# Tuning a nanobody against a Lysobacter STAS/SEC14 domain-containing protein

The starting design is a nanobody that sits against a helix and neighbouring strand of its target, a STAS/SEC14 domain-containing protein from Lysobacter. All structures and outcomes here are computed, so each verdict reflects a prediction and never a measured affinity.

Target: MEVTMQTDVRIAGDTLILRIEGHATLADARAAAFDAVMLCRDRGLRRLLLDFLDAAVEPPPFYVQRIDIVQEWAEAAPDGFSLALAAPEALLRPDRAGLYVASRLGLDAHAFTDRVEADRWLRQVRPEETPHERRPAP

Starting nanobody: QVQLVESGGGLVQAGGSLRLSCVVSGSTIDESLFGWYRQAPGKQRELVAAIFRVVSTLYVDSVKGRFTISKDNAKKTVYLQMNSLKPEDTADYFCNLPGLGPNVPDVWGQGTQVTVSS

In silico complex, binder last:
Amino acid sequence: MEVTMQTDVRIAGDTLILRIEGHATLADARAAAFDAVMLCRDRGLRRLLLDFLDAAVEPPPFYVQRIDIVQEWAEAAPDGFSLALAAPEALLRPDRAGLYVASRLGLDAHAFTDRVEADRWLRQVRPEETPHERRPAP
Amino acid sequence: QVQLVESGGGLVQAGGSLRLSCVVSGSTIDESLFGWYRQAPGKQRELVAAIFRVVSTLYVDSVKGRFTISKDNAKKTVYLQMNSLKPEDTADYFCNLPGLGPNVPDVWGQGTQVTVSS
Repeated sequence: MEVTMQTDVRIAGDTLILRIEGHATLADARAAAFDAVMLCRDRGLRRLLLDFLDAAVEPPPFYVQRIDIVQEWAEAAPDGFSLALAAPEALLRPDRAGLYVASRLGLDAHAFTDRVEADRWLRQVRPEETPHERRPAP
Repeated sequence: QVQLVESGGGLVQAGGSLRLSCVVSGSTIDESLFGWYRQAPGKQRELVAAIFRVVSTLYVDSVKGRFTISKDNAKKTVYLQMNSLKPEDTADYFCNLPGLGPNVPDVWGQGTQVTVSS
């Protein structure tokens, strides 16, 4: 039985929430995430939660693709923007080094394997704080 | 070059319906995020609805259940179906295609006026 990709997008306060579940191609997941960043820019939202915990992204991105994806987020992101990626460990491996690249590009981004921790971290972030001040987890 | 042309606005009584159209030229509609925004006199432009490339949709709370955004890729058109219209929906409505990079500006249509009489 094939599980078709399902997406849900909503705004809660100053946060855009994009949830993907089911079987997704990398191209579709990447497109949805970038659309979410652009909508935040155009709507003036400063927080984005990418909730991919129930998604199976295939093929998973290689290291170079991860860097390219993070770079496009950083270039499109509005000022004072924070992004939390909640995803299965398999999607985040072998490294989370993309988040270090994001920080060097001025994008306050962090990855989580727990939706509650992602949401908690995102709510604590302020627009003018340095990214690492809000990275207690995991 | 990409252009957006809105149509379908007009005067309608409260409780009525209108369908706005945004015809897209010079772009591939099925590979783009589109939004509908509105601006009432003396107010800032605000998001109404958006449709993602993966066909997921977003609505602001004030229009949920009443408005539907959709697209027809063959006709290169983005629609906003507006039902159960209220006087508070009176505004200029604009179609938006976000710029896809740091040097690519957003594209906006010229707008179409919707007036809802009580």

Numbering runs sequentially along each chain, without an antibody scheme. The binder's CDR1 places Leu33 against the target helix at Asp35, Met38 and Leu39. In CDR2, Phe52 bridges helix and strand, Arg53 forms a salt bridge with target Asp35, and Ser56 and Leu58 meet the strand. CDR3 reaches target Met38 and Arg41.

## Pro98→Ile/Leu100→Ser

Q: What happens when CDR3 trades proline for isoleucine and leucine for serine?

A: Predicted binding is stronger. Both old side chains rested on target Met38; now Ile98 meets Asp42 and Ser100 only grazes Phe34. Binder Pro102 gains a backbone hydrogen bond to target Arg41, while binder Asp106 loses its salt bridge there. The loop may settle better, though neither substitution can be credited alone. Both are kept.

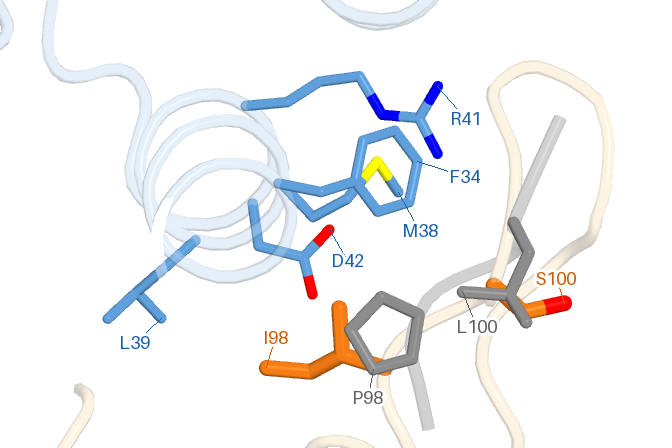
Pro98→Ile/Leu100→Ser near target Met38, Arg41 and Asp42, with old side chains gray, new ones orange and target residues blue. Each close-up shows one of several predicted models, with close polar atoms joined by dashes; the text counts only contacts that most of the models share.

## Leu33→Ile

Q: How does leucine's isomer fare in CDR1?

A: It is far less likely to bind, by the model. Leu33 lay against target Asp35, whereas the variant has no reliable placement. Isoleucine is equally hydrophobic but branches nearer the backbone, so shape may matter here. Leucine stays.

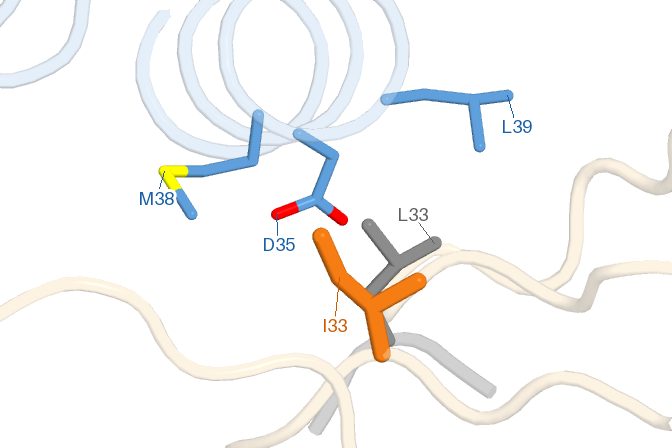
Leu33→Ile beside target Asp35, Met38 and Leu39.

## Leu33→Val/Val104→Gly

Q: What comes of shrinking these two side chains?

A: A large predicted loss. Val33 still touches target Asp35, and position 104 has no lasting contact either way, but binder Pro102 loses its hold on target Arg41 and Glu75. Valine may fit poorly, or glycine may loosen CDR3. Neither is kept.

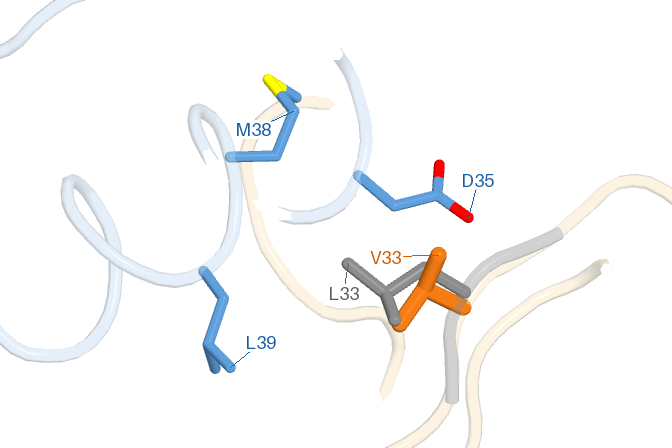
Leu33→Val beside target Asp35, Met38 and Leu39.

## Phe52→Arg/Ser56→Gln

Q: How does CDR2 respond to two long, polar side chains?

A: The variant is far inferior by the score and is dropped. Phe52 covered target Val9, Asp35, Ala36 and Leu39, and Ser56 hydrogen-bonded to Thr7; now the model cannot settle on a pose. A charge on that mostly hydrophobic patch is a plausible cause, although glutamine may contribute.

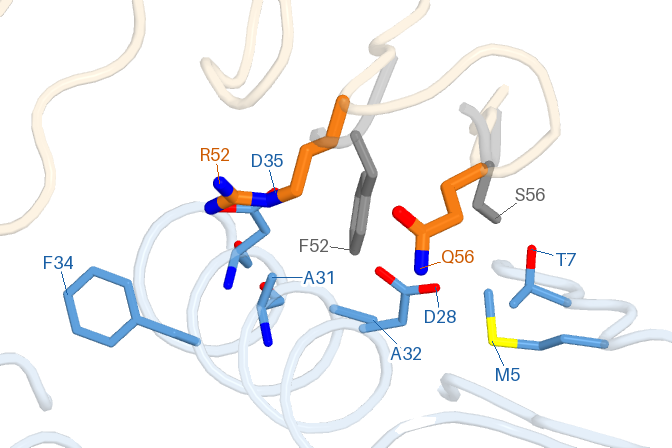
Phe52→Arg/Ser56→Gln laid onto the earlier pose, near target Thr7, Ala32 and Asp35.

## Gly101→Arg

Q: What does arginine do in place of a CDR3 glycine?

A: It brings a predicted gain and is carried forward. Gly101 brushed target Phe34, Met38 and Arg41, yet Arg101 has no steady partner. Binder Tyr37 gains a hydrogen bond to target Asp42, binder Asp106 no longer sits near that like charge, and Pro102 loses its bond to Arg41. The benefit therefore seems indirect.

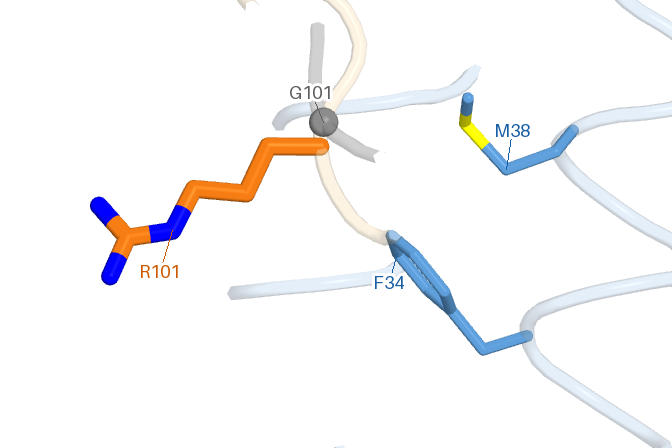
Gly101→Arg near target Phe34 and Met38.

## Leu33→Gln

Q: How does a neutral, polar side chain fare here?

A: Predicted binding is much weaker. Leu33 now rests on target Asp35 and Met38, and glutamine yields no trustworthy pose. Its amide probably suits methionine less well than leucine's hydrocarbon tip, so leucine remains.

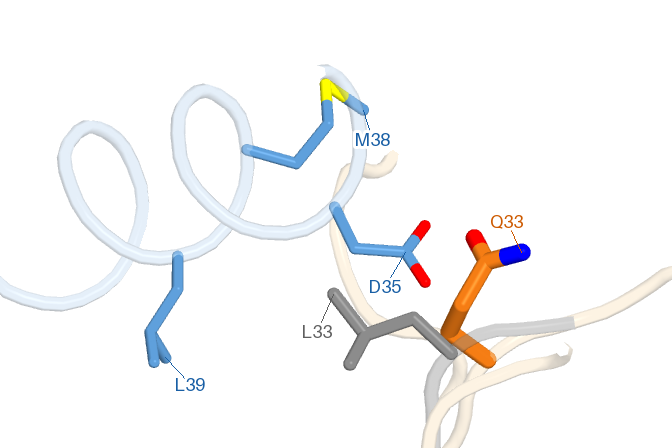
Leu33→Gln beside target Asp35, Met38 and Leu39.

## Leu33→Lys

Q: What about a positive charge next to target Asp35?

A: This is far inferior by the score and is discarded. Leucine's packing on Asp35 and Met38 gives way to an uncertain pose. Lysine could in principle pair with the aspartate, but that apparently cannot replace leucine's fit.

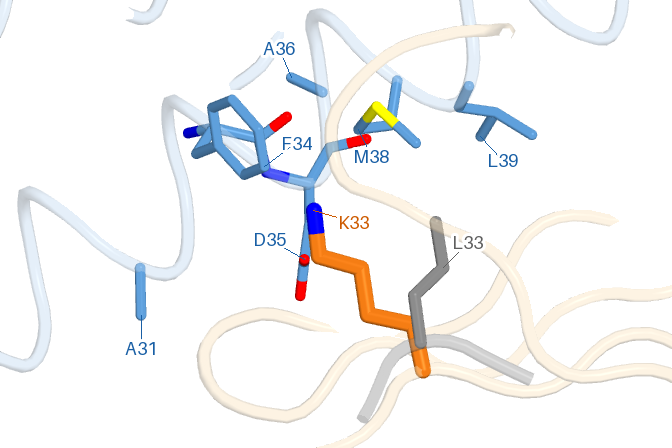
Leu33→Lys laid onto the earlier pose, near target Asp35, Met38 and Leu39.

## Leu58→Tyr

Q: What changes with an aromatic ring beside the target strand?

A: The design is more likely to bind, by the model. Leu58 touched target Val9, Arg10, Ile11 and Leu39. Tyr58 keeps Ile11 and Leu39 and reaches Arg43, both packing and hydrogen-bonding there. A ring with a polar tip seems suited to a hydrophobic patch with a charged rim. It joins the best design so far.

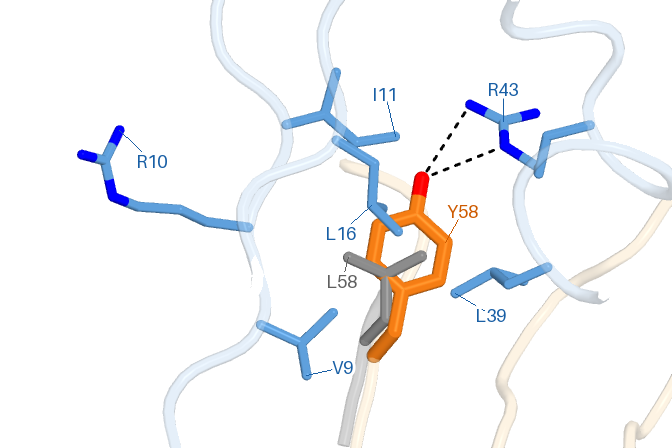
Leu58→Tyr among target Val9, Ile11, Leu39 and Arg43.

## Leu33→Asp/Thr57→Leu

Q: What follows from an acid in CDR1 and a leucine in CDR2?

A: A large predicted loss, so both are set aside. Leu33 leaned on target Asp35 and Met38 and Thr57 skimmed Val9, but the variant has no dependable pose. Repulsion from target Asp35 is plausible; Leu57's share is unknown.

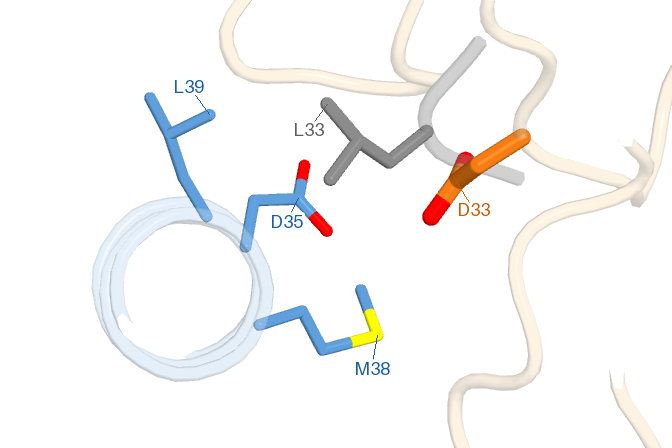
Leu33→Asp beside target Asp35, Met38 and Leu39.

## Val104→Leu

Q: Does a slightly larger side chain matter here?

A: Predicted binding is essentially unchanged. Neither residue holds a steady contact with the target, so the extra carbon presumably has nothing to engage. Valine stays.

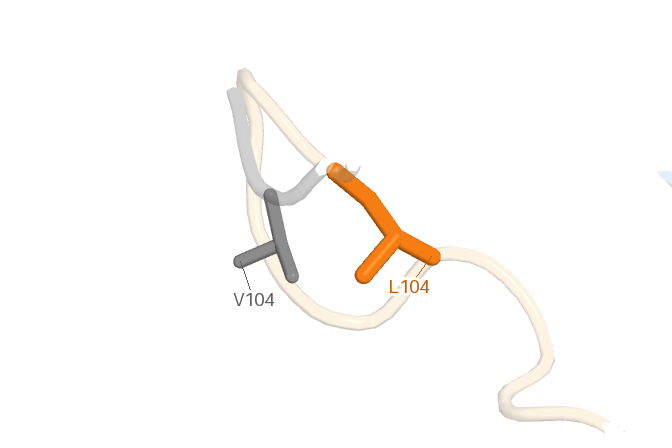
Val104→Leu with the old binder laid onto the new pose and no target residue close enough to draw.

## Leu33→Arg/Ile98→Leu

Q: How do arginine in CDR1 and leucine in CDR3 fare together?

A: They are far less likely to bind, by the model. Arg33 forms a salt bridge with target Asp35 but leaves Met38 for Phe34, while residue 98 moves from Asp42 to Met38. The pose shifts: binder Val55 gains packing, but Phe52 loses target Val9, Ala32 and Ala36. The new contacts seem poor compensation, and both substitutions are dropped.

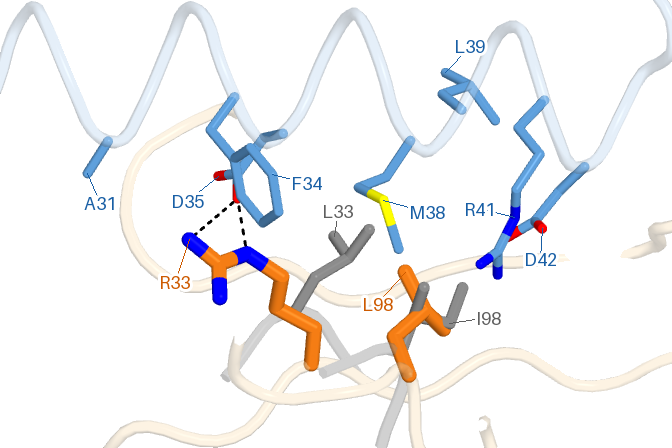
Leu33→Arg/Ile98→Leu near target Phe34, Asp35, Met38 and Asp42.

## Tyr58→Glu/Ser100→Gly

Q: What happens with glutamate near target Arg43 and glycine in CDR3?

A: Predicted binding is much weaker. Glu58 lies on target Val9, Ile11 and Leu39 and lacks tyrosine's bond to Arg43. Position 100 has no steady contact before or after. A charge among hydrophobic residues may be costly, as may a floppier loop. Neither substitution is retained.

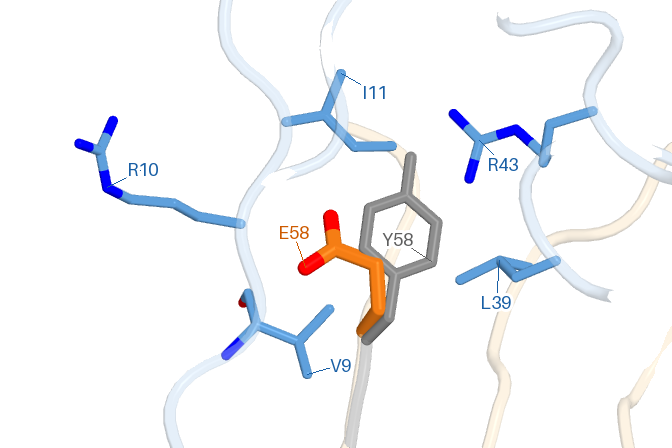
Tyr58→Glu among target Val9, Ile11, Leu39 and Arg43.

## Leu33→Lys/Val54→Thr

Q: How does lysine fare alongside a polar counterpart of valine?

A: The pair is far inferior by the score and is discarded. Leu33 touched target Asp35 and Met38, and Val54 touched Met5, Asp28 and Ala32; no convincing pose remains. Lys33 alone already caused a large predicted loss, so this says little about threonine.

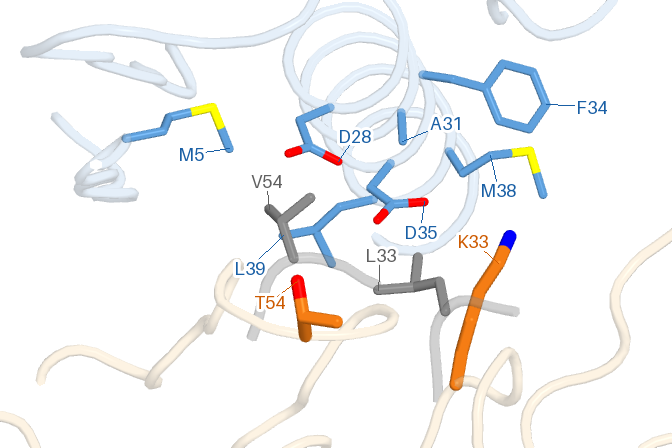
Leu33→Lys/Val54→Thr near target Met5, Asp28, Asp35 and Met38.

## Ser56→Asp/Ser100→Gly

Q: What results from swapping two serines for aspartate and glycine?

A: A large predicted loss. Asp56 preserves the hydrogen bond to target Thr7 and adds packing on Thr7 and Val9, Gly100 grazes Met38 and Arg41, and binder Tyr58 stops packing on Arg43. These contacts hardly explain the size of the loss. Gly100 has now appeared in two large losses, but never alone. Both serines stay.

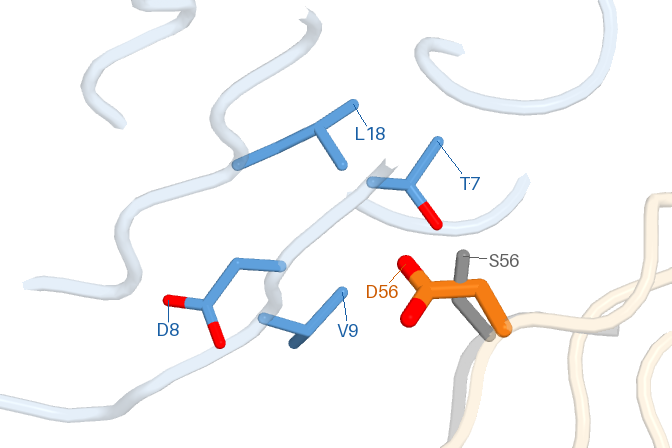
Ser56→Asp near target Thr7, Asp8 and Val9.

## Ser56→Ala/Ser100→Leu

Q: And if those serines become alanine and leucine?

A: The design is superior by the score, and both substitutions are adopted. Ala56 packs against target Thr7 where serine hydrogen-bonded, and binder Val55 gains a backbone hydrogen bond to Thr7. The restored Leu100 lightly touches Phe34 and Met38, while Tyr58 loses its packing on Arg43. Alanine may let CDR2 sit better against the strand, but its effect is not isolated.

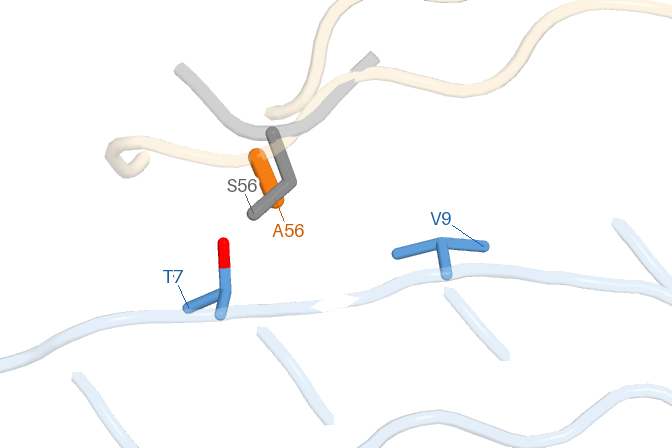
Ser56→Ala beside target Thr7 and Val9.

## Arg53→Ser/Val104→Leu

Q: What happens when serine faces target Asp35 and position 104 grows?

A: The variant is about as likely to bind, by the model. Ser53 lacks arginine's salt bridge and its contacts with target Ala31, but keeps the backbone hydrogen bond to Asp35 and adds one from its side chain. Leu104 again has no steady contact. Hydrogen bonding appears sufficient at 53. The best design so far stands.

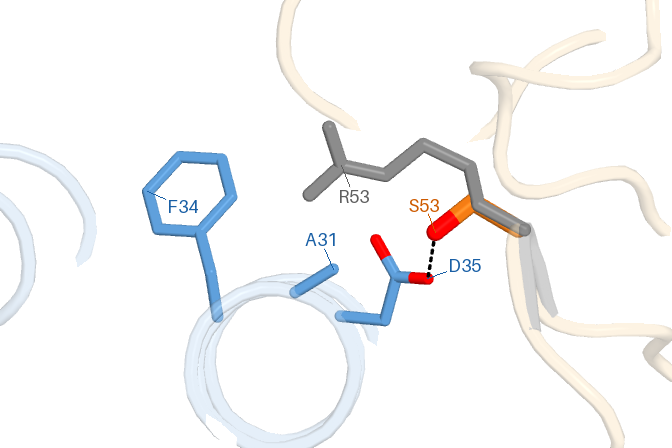
Arg53→Ser near target Ala31, Phe34 and Asp35.

## Leu33→Tyr/Phe52→Leu

Q: What if position 33 gains a ring and position 52 loses one?

A: Predicted binding is much weaker, and the pair is dropped. Leu33 met target Asp35 and Met38, and Phe52 spanned Val9, Ala32, Asp35, Ala36 and Leu39; the variant's placement is unreliable. Tyrosine may be too bulky, leucine too small, or both.

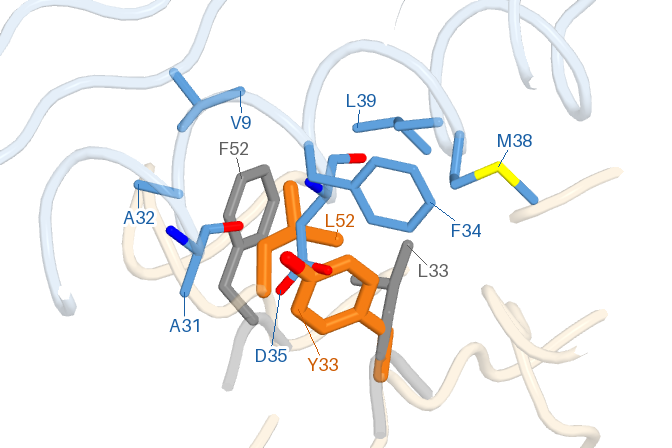
Leu33→Tyr/Phe52→Leu laid onto the earlier pose, near target Val9, Asp35, Met38 and Leu39.

## What this target wants

The best design overall carries Ser56→Ala/Leu58→Tyr/Pro98→Ile/Gly101→Arg, with position 100 back at leucine. It is far superior to the start by the score, and its interface is predicted with confidence.

Final nanobody: QVQLVESGGGLVQAGGSLRLSCVVSGSTIDESLFGWYRQAPGKQRELVAAIFRVVATYYVDSVKGRFTISKDNAKKTVYLQMNSLKPEDTADYFCNLIGLRPNVPDVWGQGTQVTVSS

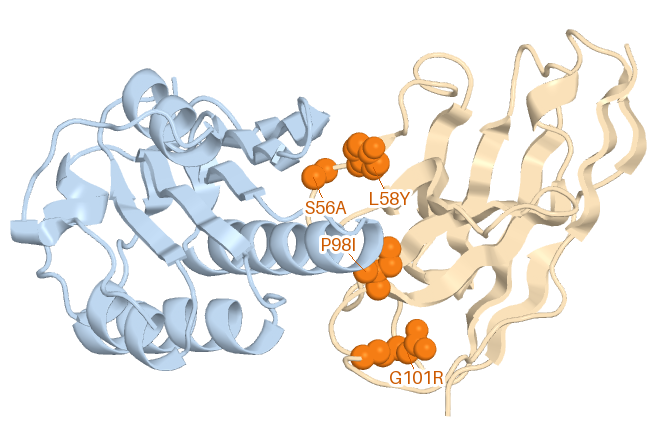
The whole final complex, with the target pale blue, the binder pale orange and side chains that differ from the start as orange spheres.

The predictions favor binder Leu33 against target Asp35 and Met38, where even isoleucine fares badly. They also favor keeping Phe52 between helix and strand, though it was only replaced in paired substitutions. Tyr58 suits the target's Val9, Ile11 and Leu39 patch while bonding to Arg43.

Around these residues, the favored design has a small Ala56 at target Thr7, Ile98 against Met38 and Asp42, and Arg101, which seems to act indirectly. Binder position 53 accepts arginine or serine as a hydrogen-bond partner for target Asp35, and 104 accepts valine or leucine.

The predictions argue against replacing Leu33, even to gain a salt bridge. More tentatively, since these came only in pairs, they discourage charges at binder positions 52, 56 and 58 and glycine at 100 or 104.